Recognition of thioredoxin domain-containing protein 12 by a helical minibinder

A site made largely of loops poses a mixed chemical problem: a partner must cover exposed aromatic rings, accommodate charged side chains and compensate backbone groups for the water it displaces. Such a site, on thioredoxin domain-containing protein 12 from Ascaridoidea, was the target of a 79-residue minibinder.

Target sequence: MYRLVLVALLSIVGHVSSNALGRGFGDDINWVPYADAFVTARLNNKPIFLLIHNNWCKACLDLQKELRDHPEERKEIVELSRQFVMVNVVGKEEPNEEEYSPDGRYTPRLLFLDANGKRLPGVNNLRRHKYYLNFYDRAEDIVQGMKDALAAFRRTRTY

Starting binder: QKLTLEERFEFFRKHGKGDLEFIRDFKGSEEERKEAFERAAESFLEMLEANFPEKVRKRFLEENPEIKEMLEELERRKQ

Co-folded model of the target and the binder:
Amino acid sequence: MYRLVLVALLSIVGHVSSNALGRGFGDDINWVPYADAFVTARLNNKPIFLLIHNNWCKACLDLQKELRDHPEERKEIVELSRQFVMVNVVGKEEPNEEEYSPDGRYTPRLLFLDANGKRLPGVNNLRRHKYYLNFYDRAEDIVQGMKDALAAFRRTRTY
Amino acid sequence: QKLTLEERFEFFRKHGKGDLEFIRDFKGSEEERKEAFERAAESFLEMLEANFPEKVRKRFLEENPEIKEMLEELERRKQ
């Protein structure tokens, strides 16, 4: 009895947490709660992908649609995601740290961090946007940002 | 500085207009449409408040009457 209840609760919590934590950005990505992000990143020696968004933000919903409409890039994001601690925060879950709003507190906002929560240097969407450099509104831009983040993370590890 | 503020306004103008389009095009019951409006408008207001002090927000809204009307309607519904 207890063994079946524990397994069922873990399955339910696991499915609900994965599905709830994907929040329209992909249930096939292993999303980690923000509270666990930094410990997980340190233990696994991985950078953090931090997506800050809102449920009723048009630009955020457009990003969900952008990923659905670009399956090749989405597949690449899923594959790259295994090299990151993947985190998304919605609404009031948004962290207060000024480090995560360097160019304003707009949504959607995508930040690439080292395991200590510091933004990886030189990783931004300047190729697309001159001023809101953490606004990734195209699937291909997210792919490139993830690649740039991995390169930057390898450089910071050699310090 | 003036150039930087205008560029910031353009970003939030685009977002606010997007939220207006979402609200206008939302399909559902009267209750679902009411909730979509309130949630979208409130989300945009919170983003605007987080990014601009009151005096600057007032100027933004004066320059963007459609967005101003959205937020005034939100206020009417919450009162």

All structures and effects on binding were computed from a model of the interface, and none was measured.

In the starting binder's first helix, Glu7 lay against target Tyr131, and Phe11 against target Tyr106, Tyr132 and Phe135. Binder His15 touched target Ala59 and hydrogen-bonded to the target backbone at Thr107, while binder Asp19 and Phe22 met the region around target Lys58. The second helix reached target Trp56, Arg105 and Tyr106. Each variant was made from and compared with the incumbent, the best design so far, and its replacements were kept only if it ranked higher.

The first variant, Arg39→Gln with Ser43→Glu, was predicted to destabilize the complex. Binder Arg39 had rested on target Trp56, and Ser43 had grazed target Asn54 and Trp56. The variant could not be placed reliably on the target. Loss of an attraction between arginine and the indole ring was plausible, but neither replacement was tested alone.

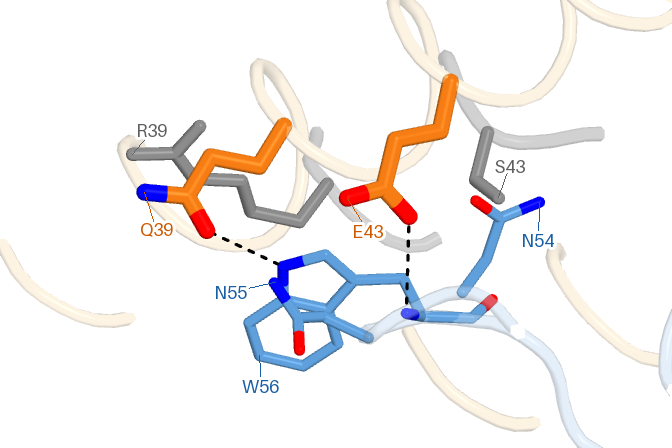
Arg39→Gln and Ser43→Glu beside target Asn54, Asn55 and Trp56, with old side chains gray, new ones orange and target residues blue. Throughout, dashed lines are the polar contacts of just the one model drawn; the text counts only contacts that most of the models share.

With Arg39→Glu and Ala50→Ser, the binder was expected to hold the target more loosely. The original residues had lain against target Trp56 and Arg105, respectively, and no dependable arrangement emerged without them. Either charge reversal beside the indole or added polarity at position 50 could have contributed.

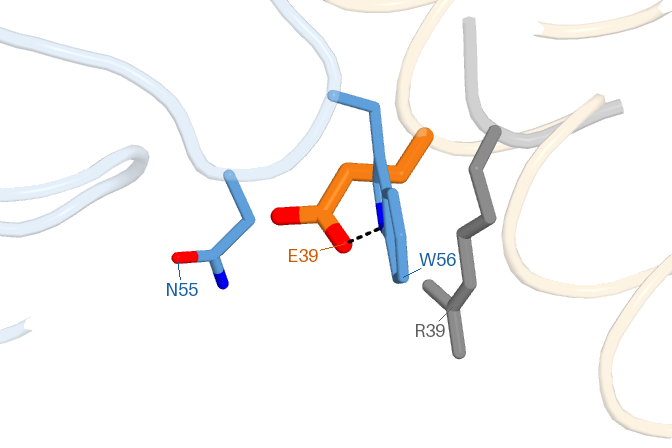
Arg39→Glu beside target Asn55 and Trp56.

Introducing Asp19→Glu and Asn51→Glu left predicted binding about the same, and the pair was not kept. Binder Glu19 preserved the hydrogen bond to the backbone of target Lys58 and also touched target Cys57. Binder position 51 exchanged a hydrogen bond to the backbone of target Arg105 for packing and hydrogen bonding with target Tyr132. Gains and losses may have balanced.

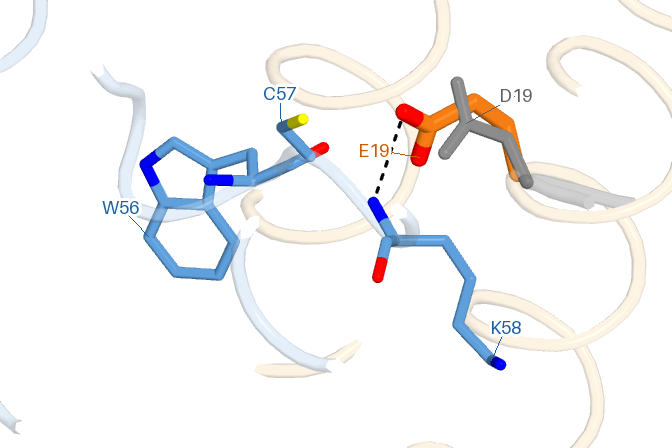
Asp19→Glu beside target Trp56, Cys57 and Lys58.

Calculations indicated that Arg8→Val disfavored complex formation. Binder Arg8 had only brushed target Tyr132, yet the variant had no reliable bound position. So faint a contact did not explain the loss, although arginine's charge or hydrogen-bonding capacity may have mattered.

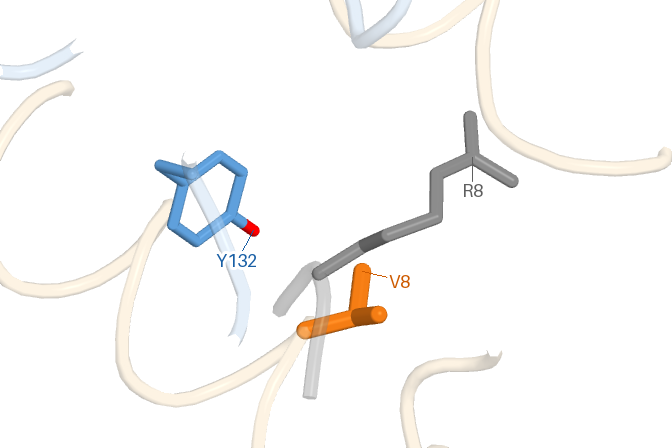
Arg8→Val beside target Tyr132.

Phe22→Thr destabilized the modelled complex. The binder's phenyl ring had nestled against target Trp56, Lys58 and Leu61. The new geometry was uncertain, but a small, polar threonine probably could not cover the same aromatic and aliphatic surface.

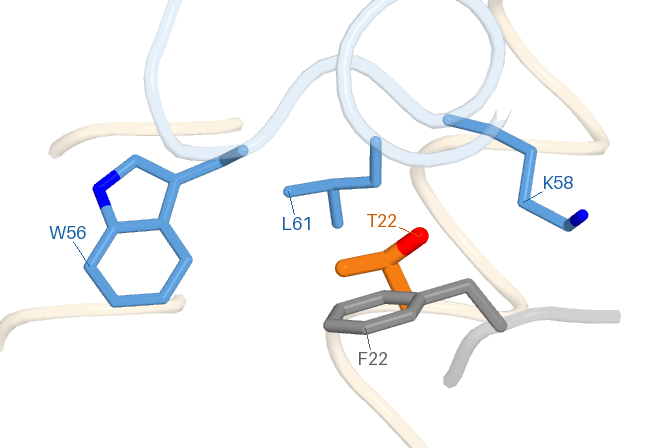
Phe22→Thr beside target Trp56, Lys58 and Leu61.

The variant carrying Glu7→Arg and Arg8→Phe was predicted to bind more loosely. It altered the binder residues facing target Tyr131 and Tyr132, and its own contacts could not be assigned. A neighboring arginine and a new ring apparently did not substitute for the original pair.

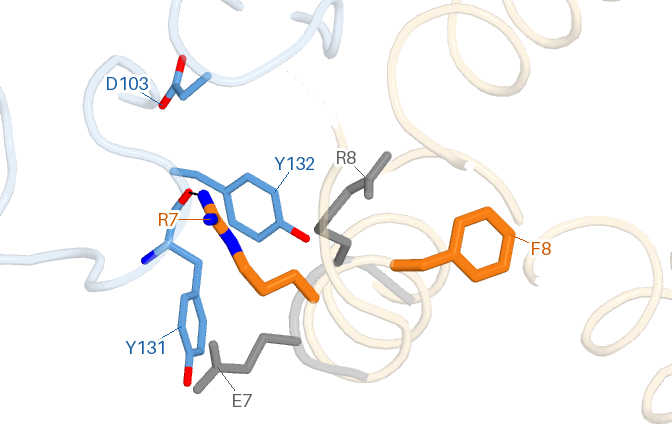
Glu7→Arg and Arg8→Phe beside target Asp103, Tyr131 and Tyr132.

Introducing Leu3→Ala raised predicted binding greatly, and this variant became the incumbent. Binder Leu3 had made no persistent contact, whereas Ala3 settled against target Tyr131. Removing leucine may have allowed the start of the helix to sit more comfortably on the target, so the new contact was not necessarily the cause.

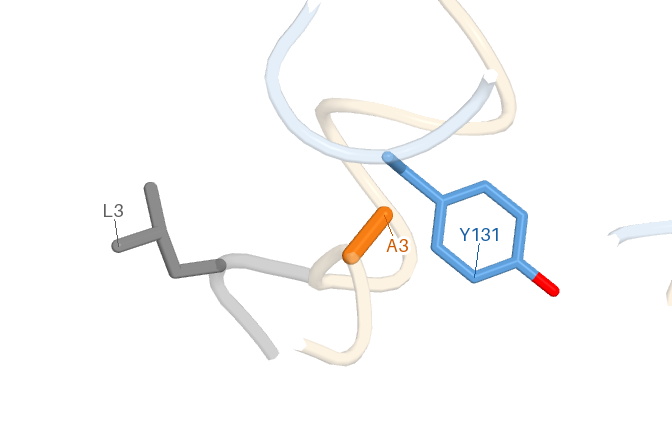
Leu3→Ala beside target Tyr131, with the old binder superimposed on the new pose.

By calculation, Ala36→Leu disfavored association. Binder Ala36 had scarcely reached target Trp56. Leucine packed against it, but elsewhere binder His15 lost contact with target Phe135. Added bulk at one end of the interface may have shifted the fit at the other.

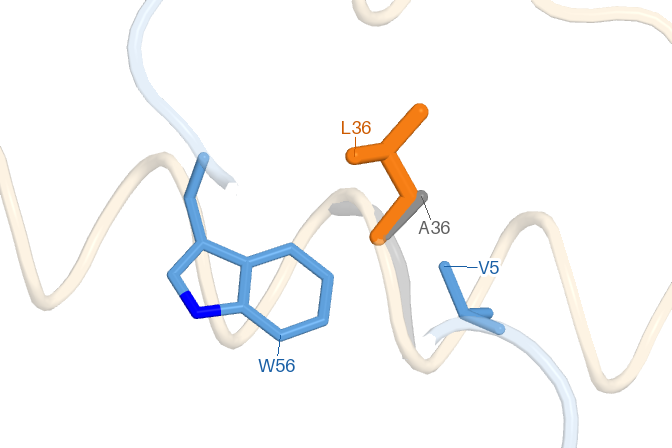
Ala36→Leu beside target Val5 and Trp56, with the old binder superimposed on the new pose.

The predicted outcome of Arg8→Met was a much less stable complex. A glancing contact between binder Arg8 and target Tyr132 gave way to an uncertain arrangement. Methionine is long and flexible, so its failure alongside valine suggested that the guanidinium group was the important feature.

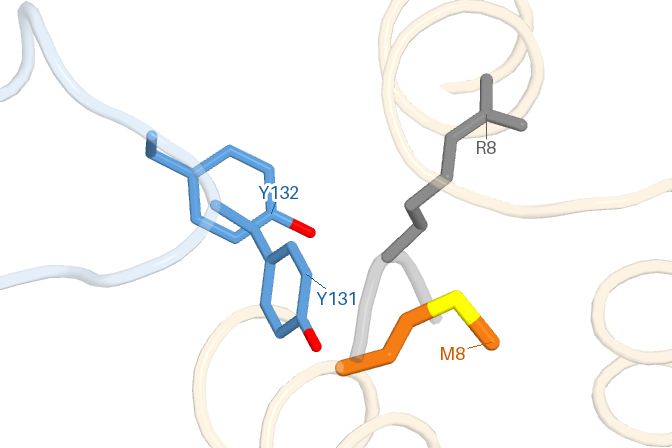
Arg8→Met beside target Tyr131 and Tyr132.

With Arg8→Leu and Met47→Ile, modelled binding was far looser. Binder Arg8 had bordered target Tyr132, and Met47 had leaned on target Tyr106; the variant yielded no trustworthy structure. Losing arginine could have sufficed, which left the effect of isoleucine unknown.

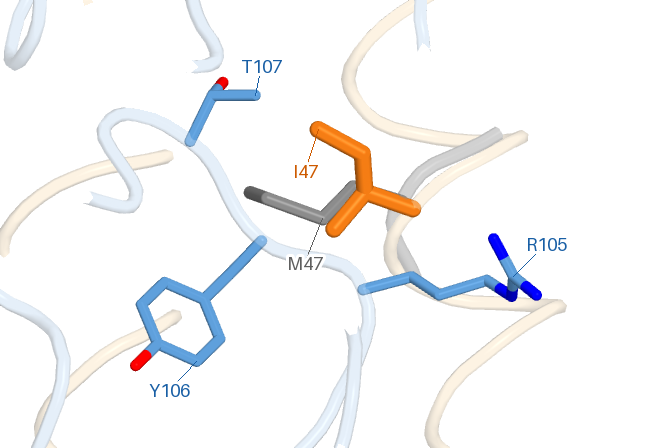
Met47→Ile beside target Arg105, Tyr106 and Thr107, with the variant superimposed on the earlier design's pose.

Introducing Lys2→Met and Phe12→Ile sharply lowered computed binding. Binder position 2 lost its light touch on target Tyr131, while Ile12 still met target Tyr132, as phenylalanine had. Farther away, binder Asn51 lost its hydrogen bond to the backbone of target Arg105. The pair may have altered how the helices were seated.

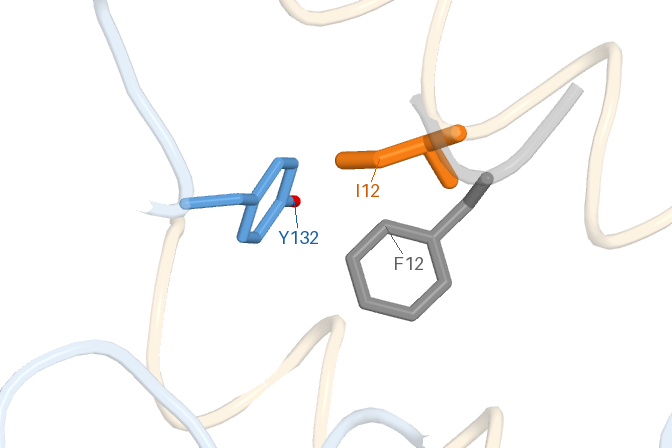
Phe12→Ile beside target Tyr132.

Calculations indicated that Ala3→Thr with Glu7→His disfavored the complex. Binder position 3 left target Tyr131, and His7 engaged that ring, whereas the incumbent's Glu7 had no lasting contact. Binder Thr4 and Arg8 also gained packing on target Tyr131 and Tyr132, respectively. These contacts did not account for the decline.

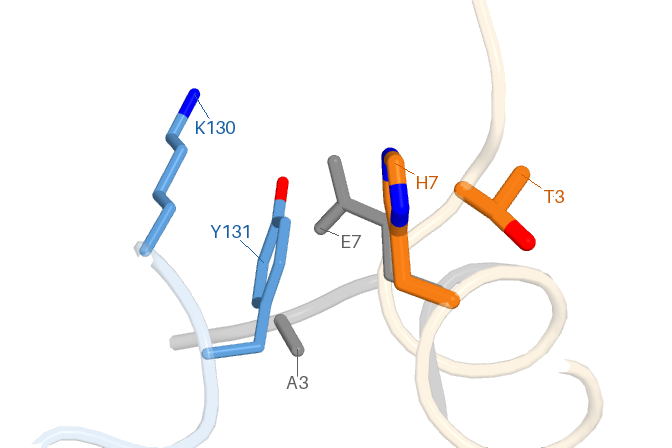
Ala3→Thr and Glu7→His beside target Lys130 and Tyr131.

Phe12→Ile with Asn51→Leu was predicted to destabilize the complex severely. Binder Phe12 had packed against target Tyr132, and Asn51 had bonded to the backbone of target Arg105, which a leucine side chain cannot do. No credible bound structure emerged. Both variants containing Ile12 had thus fared badly, though neither isolated it.

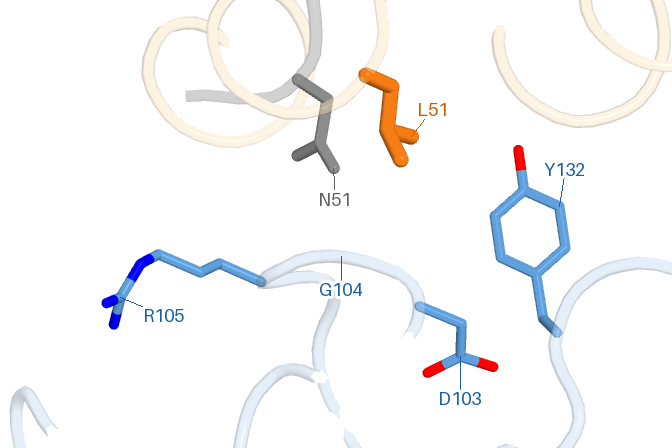
Asn51→Leu beside target Asp103, Gly104, Arg105 and Tyr132.

The binder bearing Arg8→Ala and Gly18→Glu was expected to bind far more weakly. The original residues had skimmed target Tyr132 and Lys58, respectively, and the variant's placement was unresolved. Glutamate might have crowded a close approach, but removal of arginine again offered a sufficient explanation.

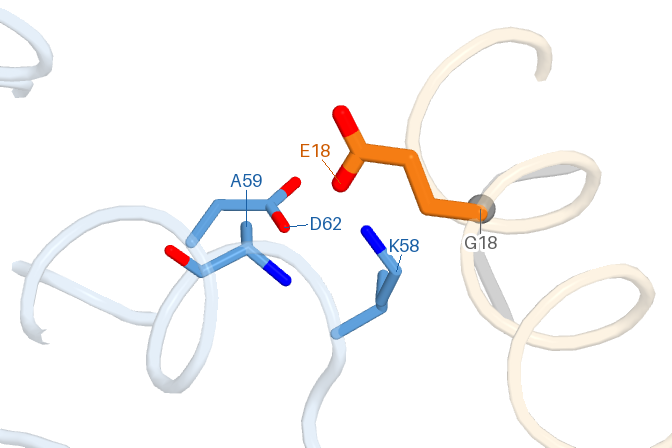
Gly18→Glu beside target Lys58, Ala59 and Asp62, with the variant superimposed on the earlier design's pose.

Introducing Ala50→Tyr lowered predicted binding. Both binder side chains lay against target Arg105, so the contacts gave no clear reason. A compact methyl group may simply have suited the space better than a phenol ring.

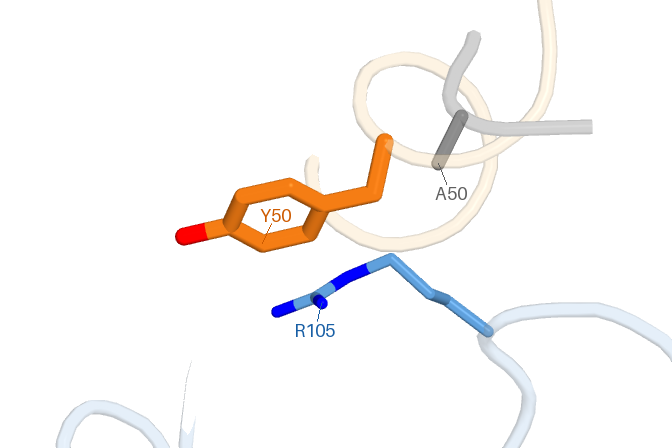
Ala50→Tyr beside target Arg105.

Ala3→Gln was computed to be roughly neutral toward complex formation, and alanine was retained. Binder Gln3 made no persistent contact, but Thr4 took over the packing on target Tyr131, and binder Arg8 packed and hydrogen-bonded with target Tyr132. The earlier gain therefore seemed to owe more to leucine's removal than to alanine's size or contact.

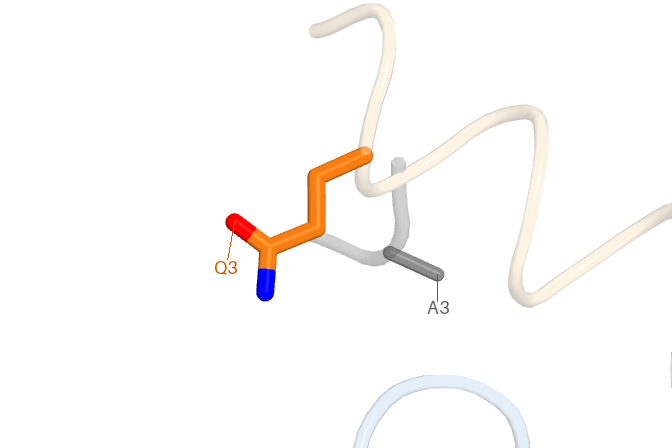
Ala3→Gln, with the old binder superimposed on the new pose and no target residue near enough to draw.

Lys14→Arg with Ala40→Gln greatly destabilized the modelled complex. Binder position 14 had no regular partner before or after. Where Ala40 had grazed target Trp56, binder Gln40 and Ser43 now pressed against it, and binder Phe22 lost contact with the ring. Exchanging aromatic packing for polar neighbors was a likely, though unisolated, cause.

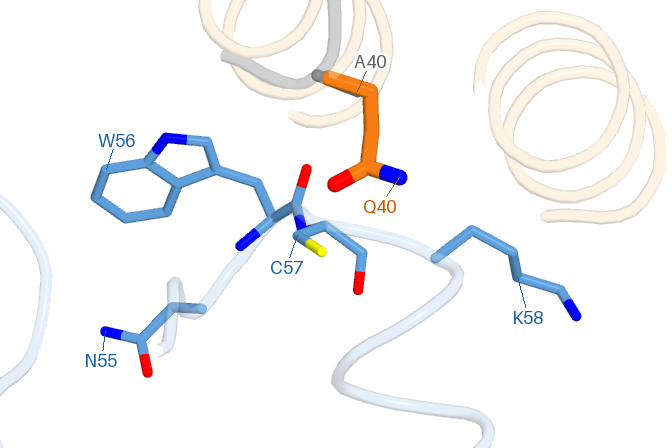
Ala40→Gln beside target Asn55, Trp56, Cys57 and Lys58.

With Glu7→Tyr and Asp19→Gln, the binder was predicted to bind more tightly, and both replacements were kept. Binder Tyr7 lay against target Lys130, whereas glutamate had lacked a steady partner. Binder Gln19 retained the hydrogen bond to the target backbone at Lys58 and also bonded to it at Trp56, perhaps because an amide can donate as well as accept. Binder Arg8 gained packing and hydrogen bonding with target Tyr132, and binder Glu21 met target Lys58. Neither replacement could be credited alone.

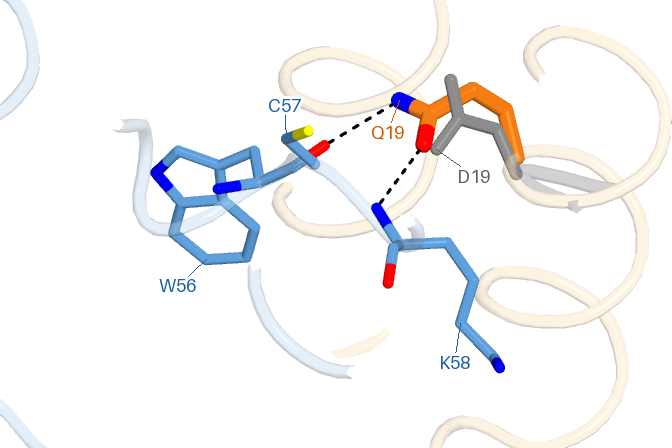
Asp19→Gln beside target Trp56, Cys57 and Lys58.

The best design overall carried Leu3→Ala, Glu7→Tyr and Asp19→Gln. Its interface was modelled with confidence, and its predicted binding ranked far above that of the start.

Final binder: QKATLEYRFEFFRKHGKGQLEFIRDFKGSEEERKEAFERAAESFLEMLEANFPEKVRKRFLEENPEIKEMLEELERRKQ

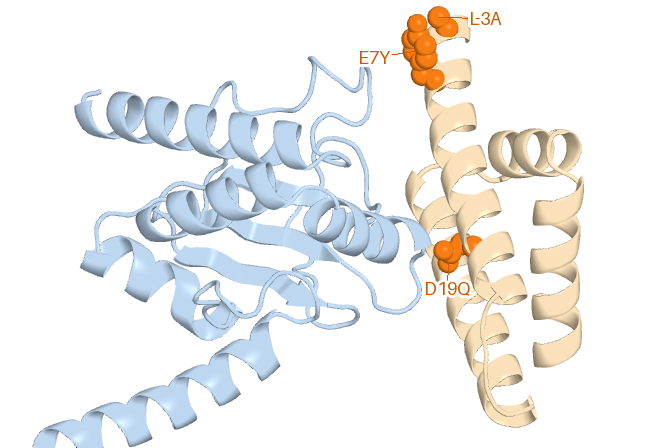
The whole final complex, with the target pale blue, the binder pale orange and side chains differing from the start as orange spheres.

Taken together, the predictions favored a binder that covered both aromatic regions of the site. In one, binder Phe11 lay among target Tyr106, Tyr132 and Phe135, supported by binder Phe12, His15 and Met47, while binder Thr4 and Arg8 met target Tyr131. Position 8 appeared to need arginine, since every variant lacking it ranked lower. In the other, target Trp56 was best served by aromatic Phe22 and cationic Arg39 of the binder.

Around this packing, the favored binder offered polar His15, Gln19 and Asn51 to the target backbone, Glu21 for a salt bridge with target Lys58, and Tyr7 against target Lys130, although none of these was tested singly. Alanine or glutamine suited binder position 3. The predictions argued against leucine there, against threonine at 22, and against bulk at 36 and 50. On the weaker evidence of paired replacements, they also discouraged isoleucine at 12, glutamine at 40 and leucine at 51. New contacts alone did not ensure better predicted binding, particularly when established ones were lost.